# Editing a nanobody against a phage head-tail connector protein

Our target is the phage gp6-like head-tail connector protein from Rhizobium rhizogenes.

Here is the target sequence: MLDPIDLVTLEAAKRRLRILHDDEDDSIQDMVTEASAAIIDYVKLDDDELAALSGIQQHTARLACLNLVKWLYNDKDGQLGVKVASGYLPESVTMGLHRIRMPALA

And here is the starting nanobody, numbered sequentially rather than by an antibody scheme: QVQLVESGGGLVQAGGSLRLSCAASGSISNIYAMGWYRQAPGKQRDFLAVIRSGGSTSYADSVKGRFTISRDNAKNTAYLQMNSLKVEDTAVYYCAALLQDEVFKKYWGQGTQVTVSS

Here is the predicted structure of the unmutated complex.
Amino acid sequence: MLDPIDLVTLEAAKRRLRILHDDEDDSIQDMVTEASAAIIDYVKLDDDELAALSGIQQHTARLACLNLVKWLYNDKDGQLGVKVASGYLPESVTMGLHRIRMPALA
Amino acid sequence: QVQLVESGGGLVQAGGSLRLSCAASGSISNIYAMGWYRQAPGKQRDFLAVIRSGGSTSYADSVKGRFTISRDNAKNTAYLQMNSLKVEDTAVYYCAALLQDEVFKKYWGQGTQVTVSS
């Protein structure tokens, strides 16, 4: 079962999106949670391995998470959200993650 | 470093209620979220609920409608109100905390036993 870990805070996500109001906080929090879960599942690390990541590796995961939140926020018709739920991540997100993930297949 | 202490566990009959508490101490200024997990014998630890510093909550589907997480920021304490308990809720219940600057590291309590009898 996926743990609901927020890789970034709601406030960090709002700064990335340049949003100053609170009207969409619940929706953006849902995106943060979904993006975080997708990245954690993609990297295939357990809790101990995640806690052992270097500061640079953690920063890389946070940036990938912020990029995915931005993609979800701008997602028309929810199509990217459906793909993320089935395990797809955009290349702009995964390029940042190769420093963390052990390749499972080509 | 954050220390977490769970309390409120015990024996309860099916259909009953319990309220668990998790008091945080130590370097608590950066706690972003507090959550509850449980582990039954021979099973993996399961997520139950989380409450974030802004008040946002998330629940596992298995406990939605029966369990409610809340937080007293002045006491740095999270609570799990468990209603309509079932025998399958029997487990060790763990509190966890997430710090804002260490998002990949969970701080865990020692656990408190909840036993639901039929």

Every structure and binding effect we discuss is computed; none is measured.

Step 1. We begin with R52->T and S56->D in the binder's CDR2 loop. The starting nanobody cannot be placed reliably on the target, so we can't say what either residue touches. Against that parent sequence, how does the variant compare? Predicted binding plainly favors the parent. The variant has no settled position either, so contacts offer no explanation.

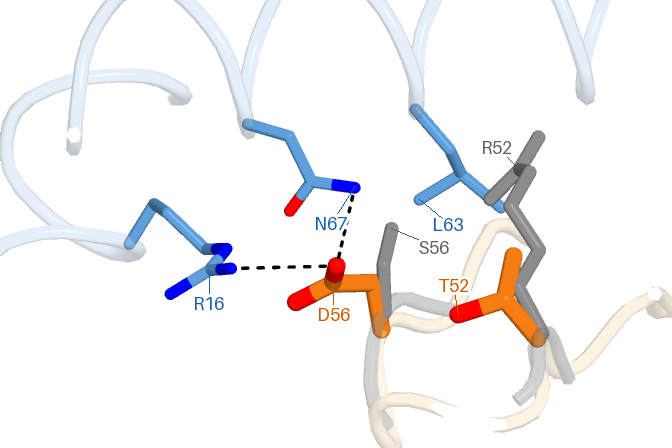
R52->T and S56->D near target R16, L63 and N67, with the old binder laid onto the new pose, old side chains gray, new ones orange and target residues blue. Dashes in these pictures mark polar contacts in a single prediction; the text follows the consensus of the predictions, so the two can differ.

Step 2. Next come G54->S in CDR2 and V103->L in CDR3, again with no trustworthy contacts to start from. The predicted effect is that binding gets much stronger, and both edits enter the parent sequence. We now have a defined complex, in which binder L103 rests against target V8, while binder S54 makes no consistent contact. The longer leucine may reach a hydrophobic partner better, and serine may restrain a loop that glycine leaves flexible. We can't divide the credit.

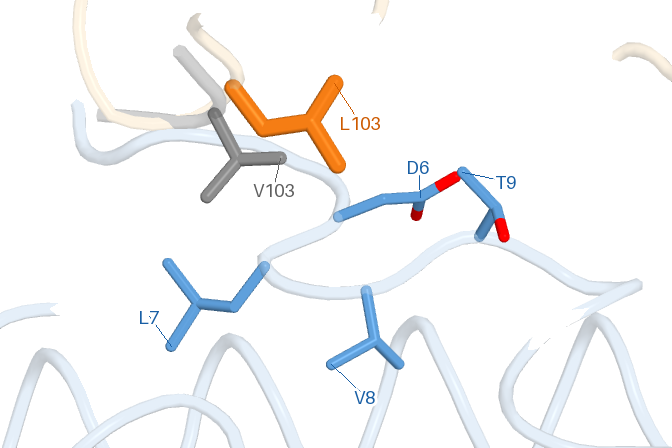
V103->L beside target D6, L7, V8 and T9.

Step 3. Consider Y32->N in CDR1 with S58->G in CDR2. The tyrosine lies against target D6 and T9 and hydrogen-bonds to D6; the serine has no regular partner. If we made these edits, predicted binding would be badly compromised. Binder N32 only grazes those two residues, and binder F104 loses target R62, although binder V50 and Q100 pick up target P4 and T9, respectively. Asparagine may be too short to stand in for tyrosine, and glycine may loosen CDR2.

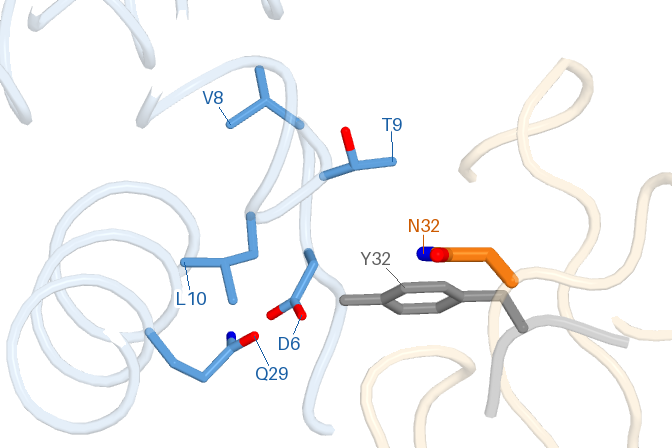
Y32->N among target D6, T9, L10 and Q29.

Step 4. Now take F104->L and K106->V in CDR3. The phenylalanine nestles among target L7, L50, L53, Q58, A61 and R62, and the lysine forms a salt bridge with target D47. When you put both edits into the binder, predicted affinity falls sharply, and the complex becomes ill-defined. Leucine presumably fills that largely hydrophobic pocket less fully than a flat ring, and valine cannot form a salt bridge. Either loss could be responsible.

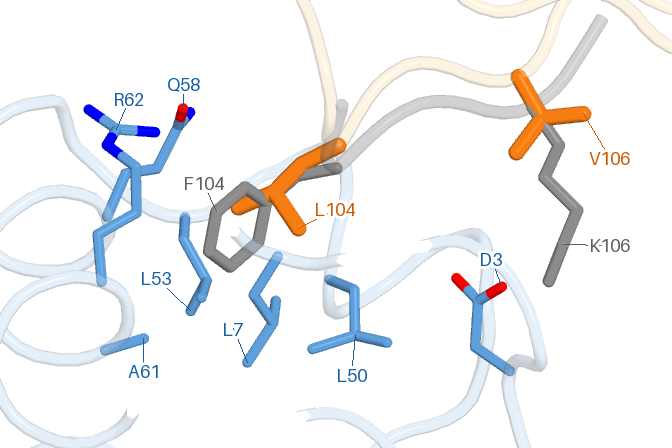
F104->L and K106->V with target D3, L7, L50, L53 and R62.

Step 5. Here we pair Y32->L, at the contact with target D6 and T9, with F104->Y, in the pocket lined by target leucines. This variant is one to drop: it is predicted to bind far worse, and has no dependable placement. Leucine gives up the side-chain hydrogen bond, while tyrosine may push a hydroxyl into nonpolar surroundings, where it would shed water without finding a partner.

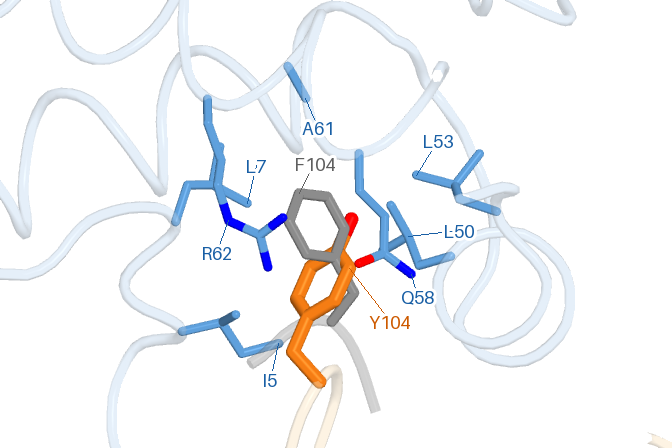
F104->Y among target I5, L7, L50, L53 and A61.

Step 6. The edits are R52->K and K106->A. Binder R52 leans on target D6 and Q29, forms a salt bridge with D6 and hydrogen-bonds to target T33; binder K106 pairs with target D47. In summary, the prediction is a large setback, with no clear binding arrangement left. Lysine keeps arginine's charge but has less reach and fewer ways to hydrogen-bond, and alanine removes a charge pair outright. Both may contribute.

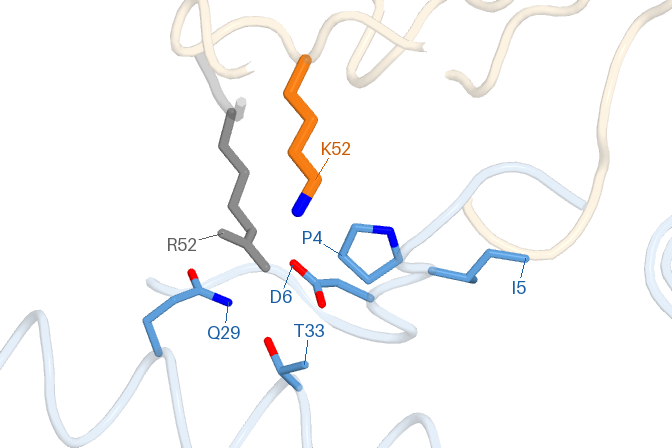
R52->K near target D6, Q29 and T33.

Step 7. With Y32->R and F104->N, we change the binder's ring on target D6 and T9 and its ring in the leucine pocket. Variant versus parent sequence: a wide advantage to the parent in modelled binding. We can't tell where the variant sits. A small polar asparagine seems poorly suited to that pocket, though the arginine may share the blame.

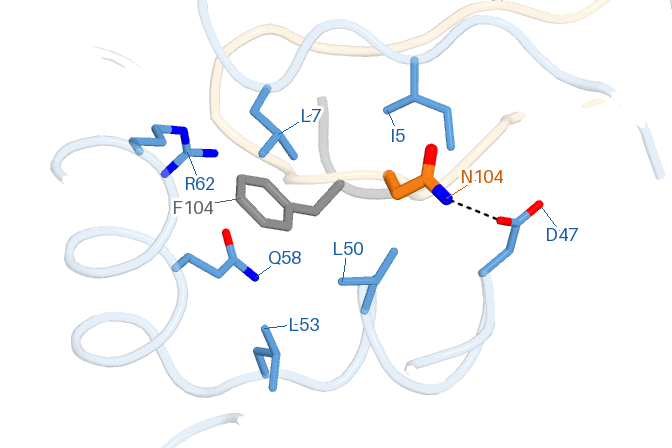
F104->N among target L7, L50, L53, Q58 and R62.

Step 8. Now we try S58->R, where the serine has no lasting contact, and L103->V, where the leucine touches target V8. The predicted effect is that binding gets plainly weaker. Binder R58 reaches target T33, the valine lies against target L7 instead of V8, and binder L98 meets target I5, but binder F104 loses target R62. So extra contacts need not help. Perhaps the shorter side chain at 103 changes how the neighboring ring is seated.

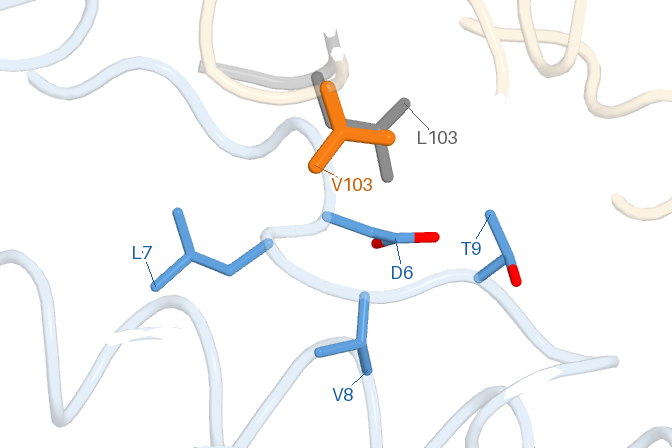
L103->V alongside target D6, L7, V8 and T9.

Step 9. Take Y32->Q with S56->H. The tyrosine contacts target D6 and T9, and the serine just brushes target Q29. If these edits were made, binding would be expected to remain about the same, so the parent sequence stays. Binder Q32 hydrogen-bonds to the backbone of target D6 and still touches T9. Binder H56 settles against target D25, D26 and Q29, with a hydrogen bond to D26. The binder shifts, gaining contacts with target M1 and L10, while its L103 leaves target V8 and its F104 leaves target Q58 and A61. Gains and losses appear to cancel.

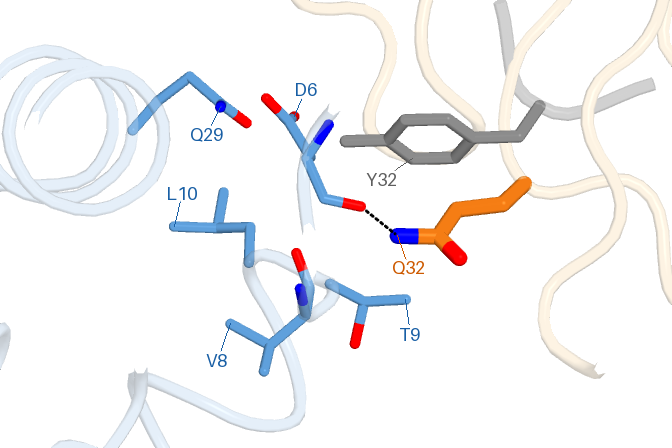
Y32->Q with target D6, T9, L10 and Q29.

Step 10. Next are R52->Y and Q100->E. The arginine engages target D6, Q29 and T33, while the glutamine, in CDR3, skims target T9. Put these into the binder and computed affinity drops steeply, leaving no reliable complex to inspect. Together the edits make the binder more negative, which may be unwelcome on a surface rich in aspartates, but this pair can't tell us what either does alone.

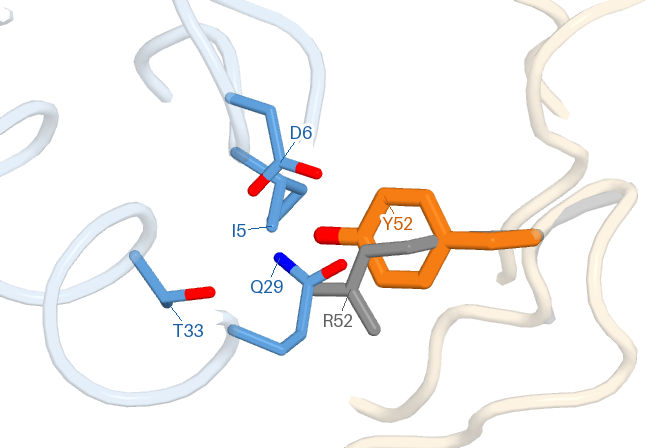
R52->Y near target D6, Q29 and T33, with the variant laid onto the earlier design's pose.

Step 11. L103->N and F104->Y alter adjacent CDR3 residues, one touching target V8 and the other occupying the leucine pocket. We discard this variant, since it is expected to bind much more weakly. Its position on the target is uncertain. Both edits bring polar groups to hydrophobic contacts, a plausible cause, though tyrosine at 104 again comes with a second edit.

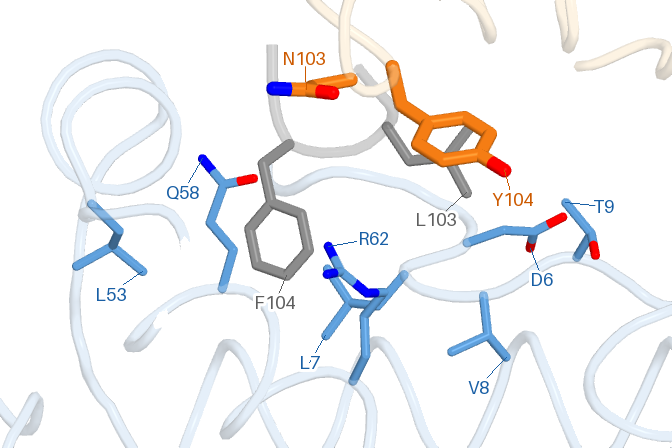
L103->N and F104->Y near target L7, V8, L53 and Q58, with the variant overlaid on the earlier design's pose.

Step 12. Now we combine V50->E in CDR2 with K106->G. The valine has no persistent target contact, and the lysine makes the salt bridge to target D47. The summary for this pair is a major predicted setback, with no convincing placement. Glycine removes the bridge and may slacken CDR3, while glutamate adds negative charge to a binder facing an acidic site.

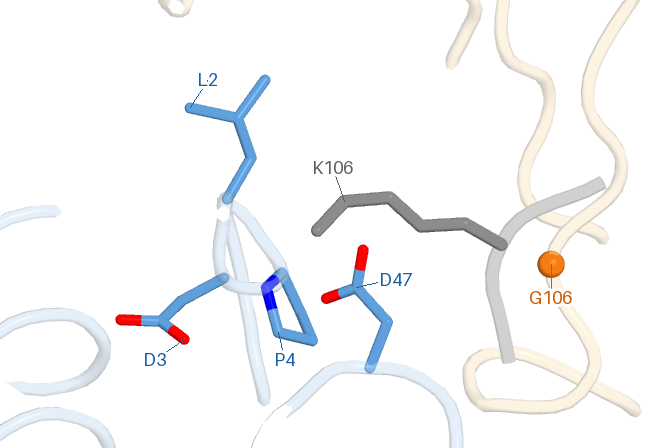
K106->G near target D3, P4 and D47, with the variant set onto the earlier design's pose.

Step 13. Here are Y32->M, at the hydrogen bond to target D6, and S56->T, at the light contact with target Q29. Against the parent sequence, predicted binding is a tie, and we keep the parent. Binder M32 retains only target T9, while binder T56 touches and hydrogen-bonds to target Q29. The binder moves, adding contacts with target L10, Q29 and R62, but its L103 and F104 lose the same partners as in step 9. The tyrosine seems replaceable when other contacts compensate.

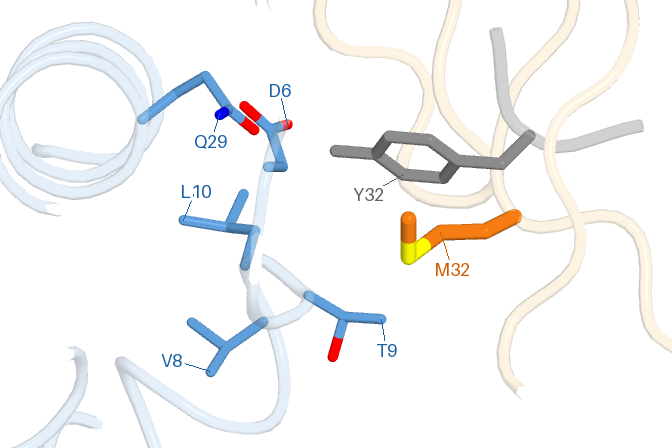
Y32->M beside target D6, T9, L10 and Q29.

Step 14. R52->T changes the residue spanning target D6, Q29 and T33, and L103->K changes the one against target V8. The expected effect is that binding gets far weaker. No well-defined complex emerges. Threonine is probably too short to span those partners, and lysine brings a charge to a nonpolar contact; we can't separate the two effects.

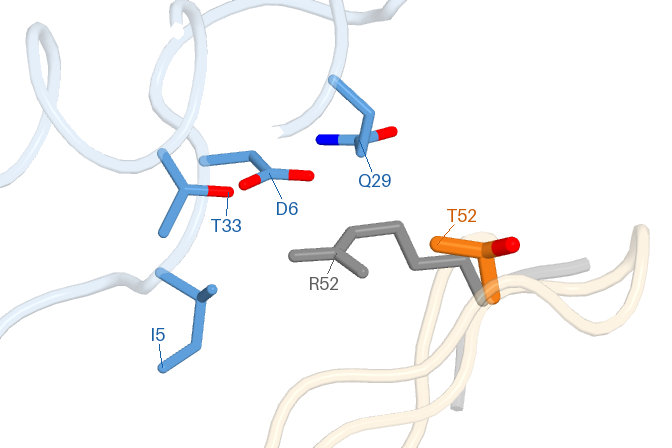
R52->T near target D6, Q29 and T33, with the variant superimposed on the earlier design's pose.

Step 15. Consider L98->T and K106->R, both in CDR3. The leucine makes glancing contact with target I5, and the lysine pairs with target D47. If we made these edits, modelled binding would be greatly improved, so both join the parent sequence. Binder R106 forms salt bridges with both target D3 and D47 and lies against target I5. Binder T98 has no consistent contact, and binder F104 gains a backbone-to-backbone hydrogen bond with target A51. Arginine's broad charged group can serve two carboxylates at once, an attractive explanation, although the threonine could help indirectly.

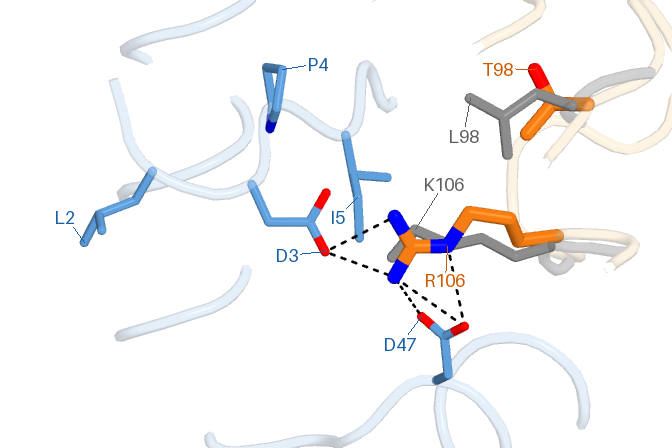
L98->T and K106->R with target D3, I5 and D47.

Step 16. From that parent sequence we try Y59->W in CDR2 and R106->E. The tyrosine only just reaches target M1, and the arginine links target D3 and D47. When you make these edits, expected affinity falls a long way, and the binder's location becomes unclear. Glutamate would face two aspartates, so repulsion is the natural inference, though the bulky tryptophan may also cost something.

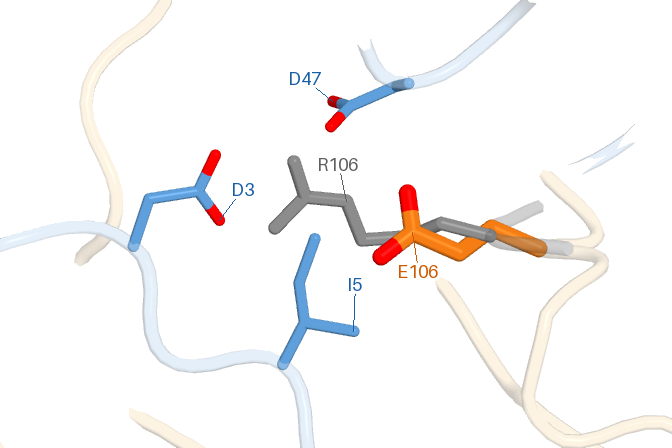
R106->E beside target D3, I5 and D47.

Step 17. Next come L103->F and F104->D. The leucine touches target V8; the phenylalanine fills the pocket and bonds through its backbone to target A51. This variant we leave behind, as its modelled binding is far worse, with no secure placement. Burying aspartate among leucines should be costly, and a ring one position earlier apparently doesn't make up for it.

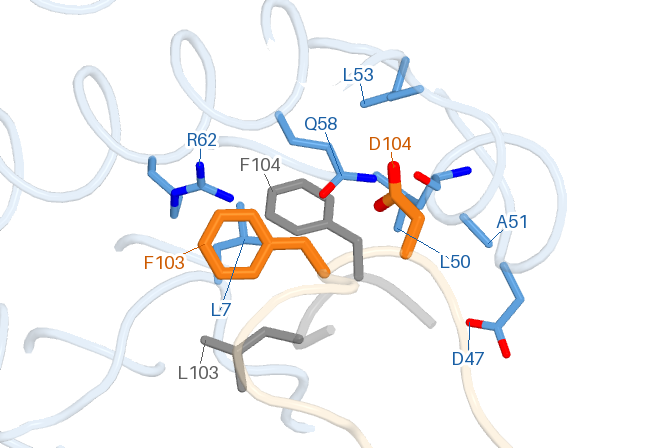
L103->F and F104->D near target L7, L50, A51 and L53, with the variant laid over the earlier design's pose.

Step 18. Now take R52->Y with S58->K. The arginine holds target D6, Q29 and T33, and in this parent sequence the serine touches target M1. In summary, we get a plain improvement in predicted binding, and both edits stay. Binder Y52 hydrogen-bonds to target D6 and T33 and rests on Q29, while binder K58 only brushes target D30 and T33. Binder Y32 trades its hydrogen bond to target D6 for bonds to target Q29 and the L10 backbone. Binder Y37 gains target L2, while the contact of binder F47 with target P4 and the backbone bond to target A51 disappear. The salt bridge at 52 thus looks dispensable. Step 10 also has this tyrosine, but adds a negative charge, whereas here lysine restores the lost positive one. That may explain the contrast, though the parent sequences differ too.

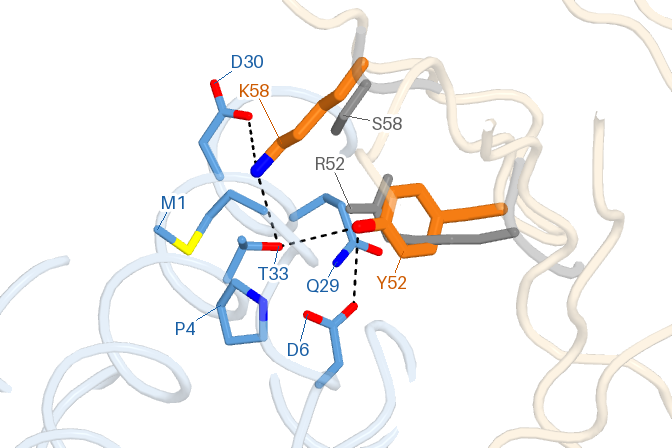
R52->Y and S58->K with target M1, D6, Q29, D30 and T33.

The best design overall carries G54->S, V103->L, L98->T, K106->R, R52->Y and S58->K. It is predicted to bind far better than the starting nanobody, through a confidently modelled interface.

Here is its sequence: QVQLVESGGGLVQAGGSLRLSCAASGSISNIYAMGWYRQAPGKQRDFLAVIYSSGSTKYADSVKGRFTISRDNAKNTAYLQMNSLKVEDTAVYYCAATLQDELFKRYWGQGTQVTVSS

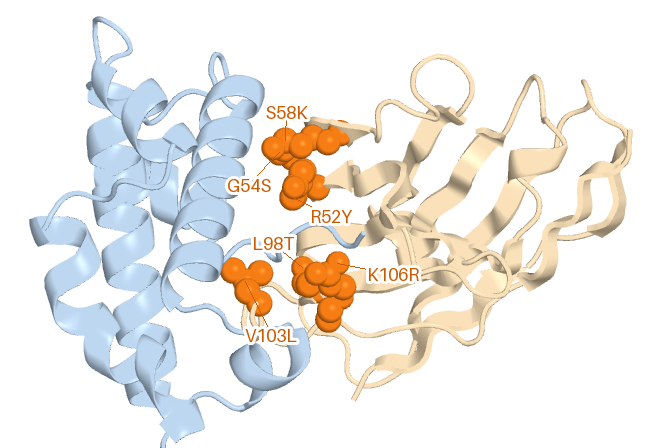
The whole final complex, with the target pale blue, the binder pale orange and the side chains that differ from the start as orange spheres.

So what does this target want? In the binder's CDR3, the predictions favor phenylalanine at 104 for the pocket around target L7, L50 and L53, leucine at 103 against target V8 and T9, and arginine at 106 between target D3 and D47. At binder position 52, they favor a long hydrogen-bonding side chain, tyrosine or arginine, that reaches both target D6 and T33. Tyrosine suits position 32, although glutamine and methionine hold level when paired with edits at 56, where the final serine hydrogen-bonds to target D26. The framework takes part too: binder Y37, R45, D46, F47 and W108 hold target M1, L2 and D3 through hydrogen bonds and close packing.

Because the edits come in pairs, each of these preferences is an inference. With that caution, the predictions argue against smaller or more polar residues at binder positions 103 and 104, losing the positive charge at 106, and making the binder more negative against this acidic surface.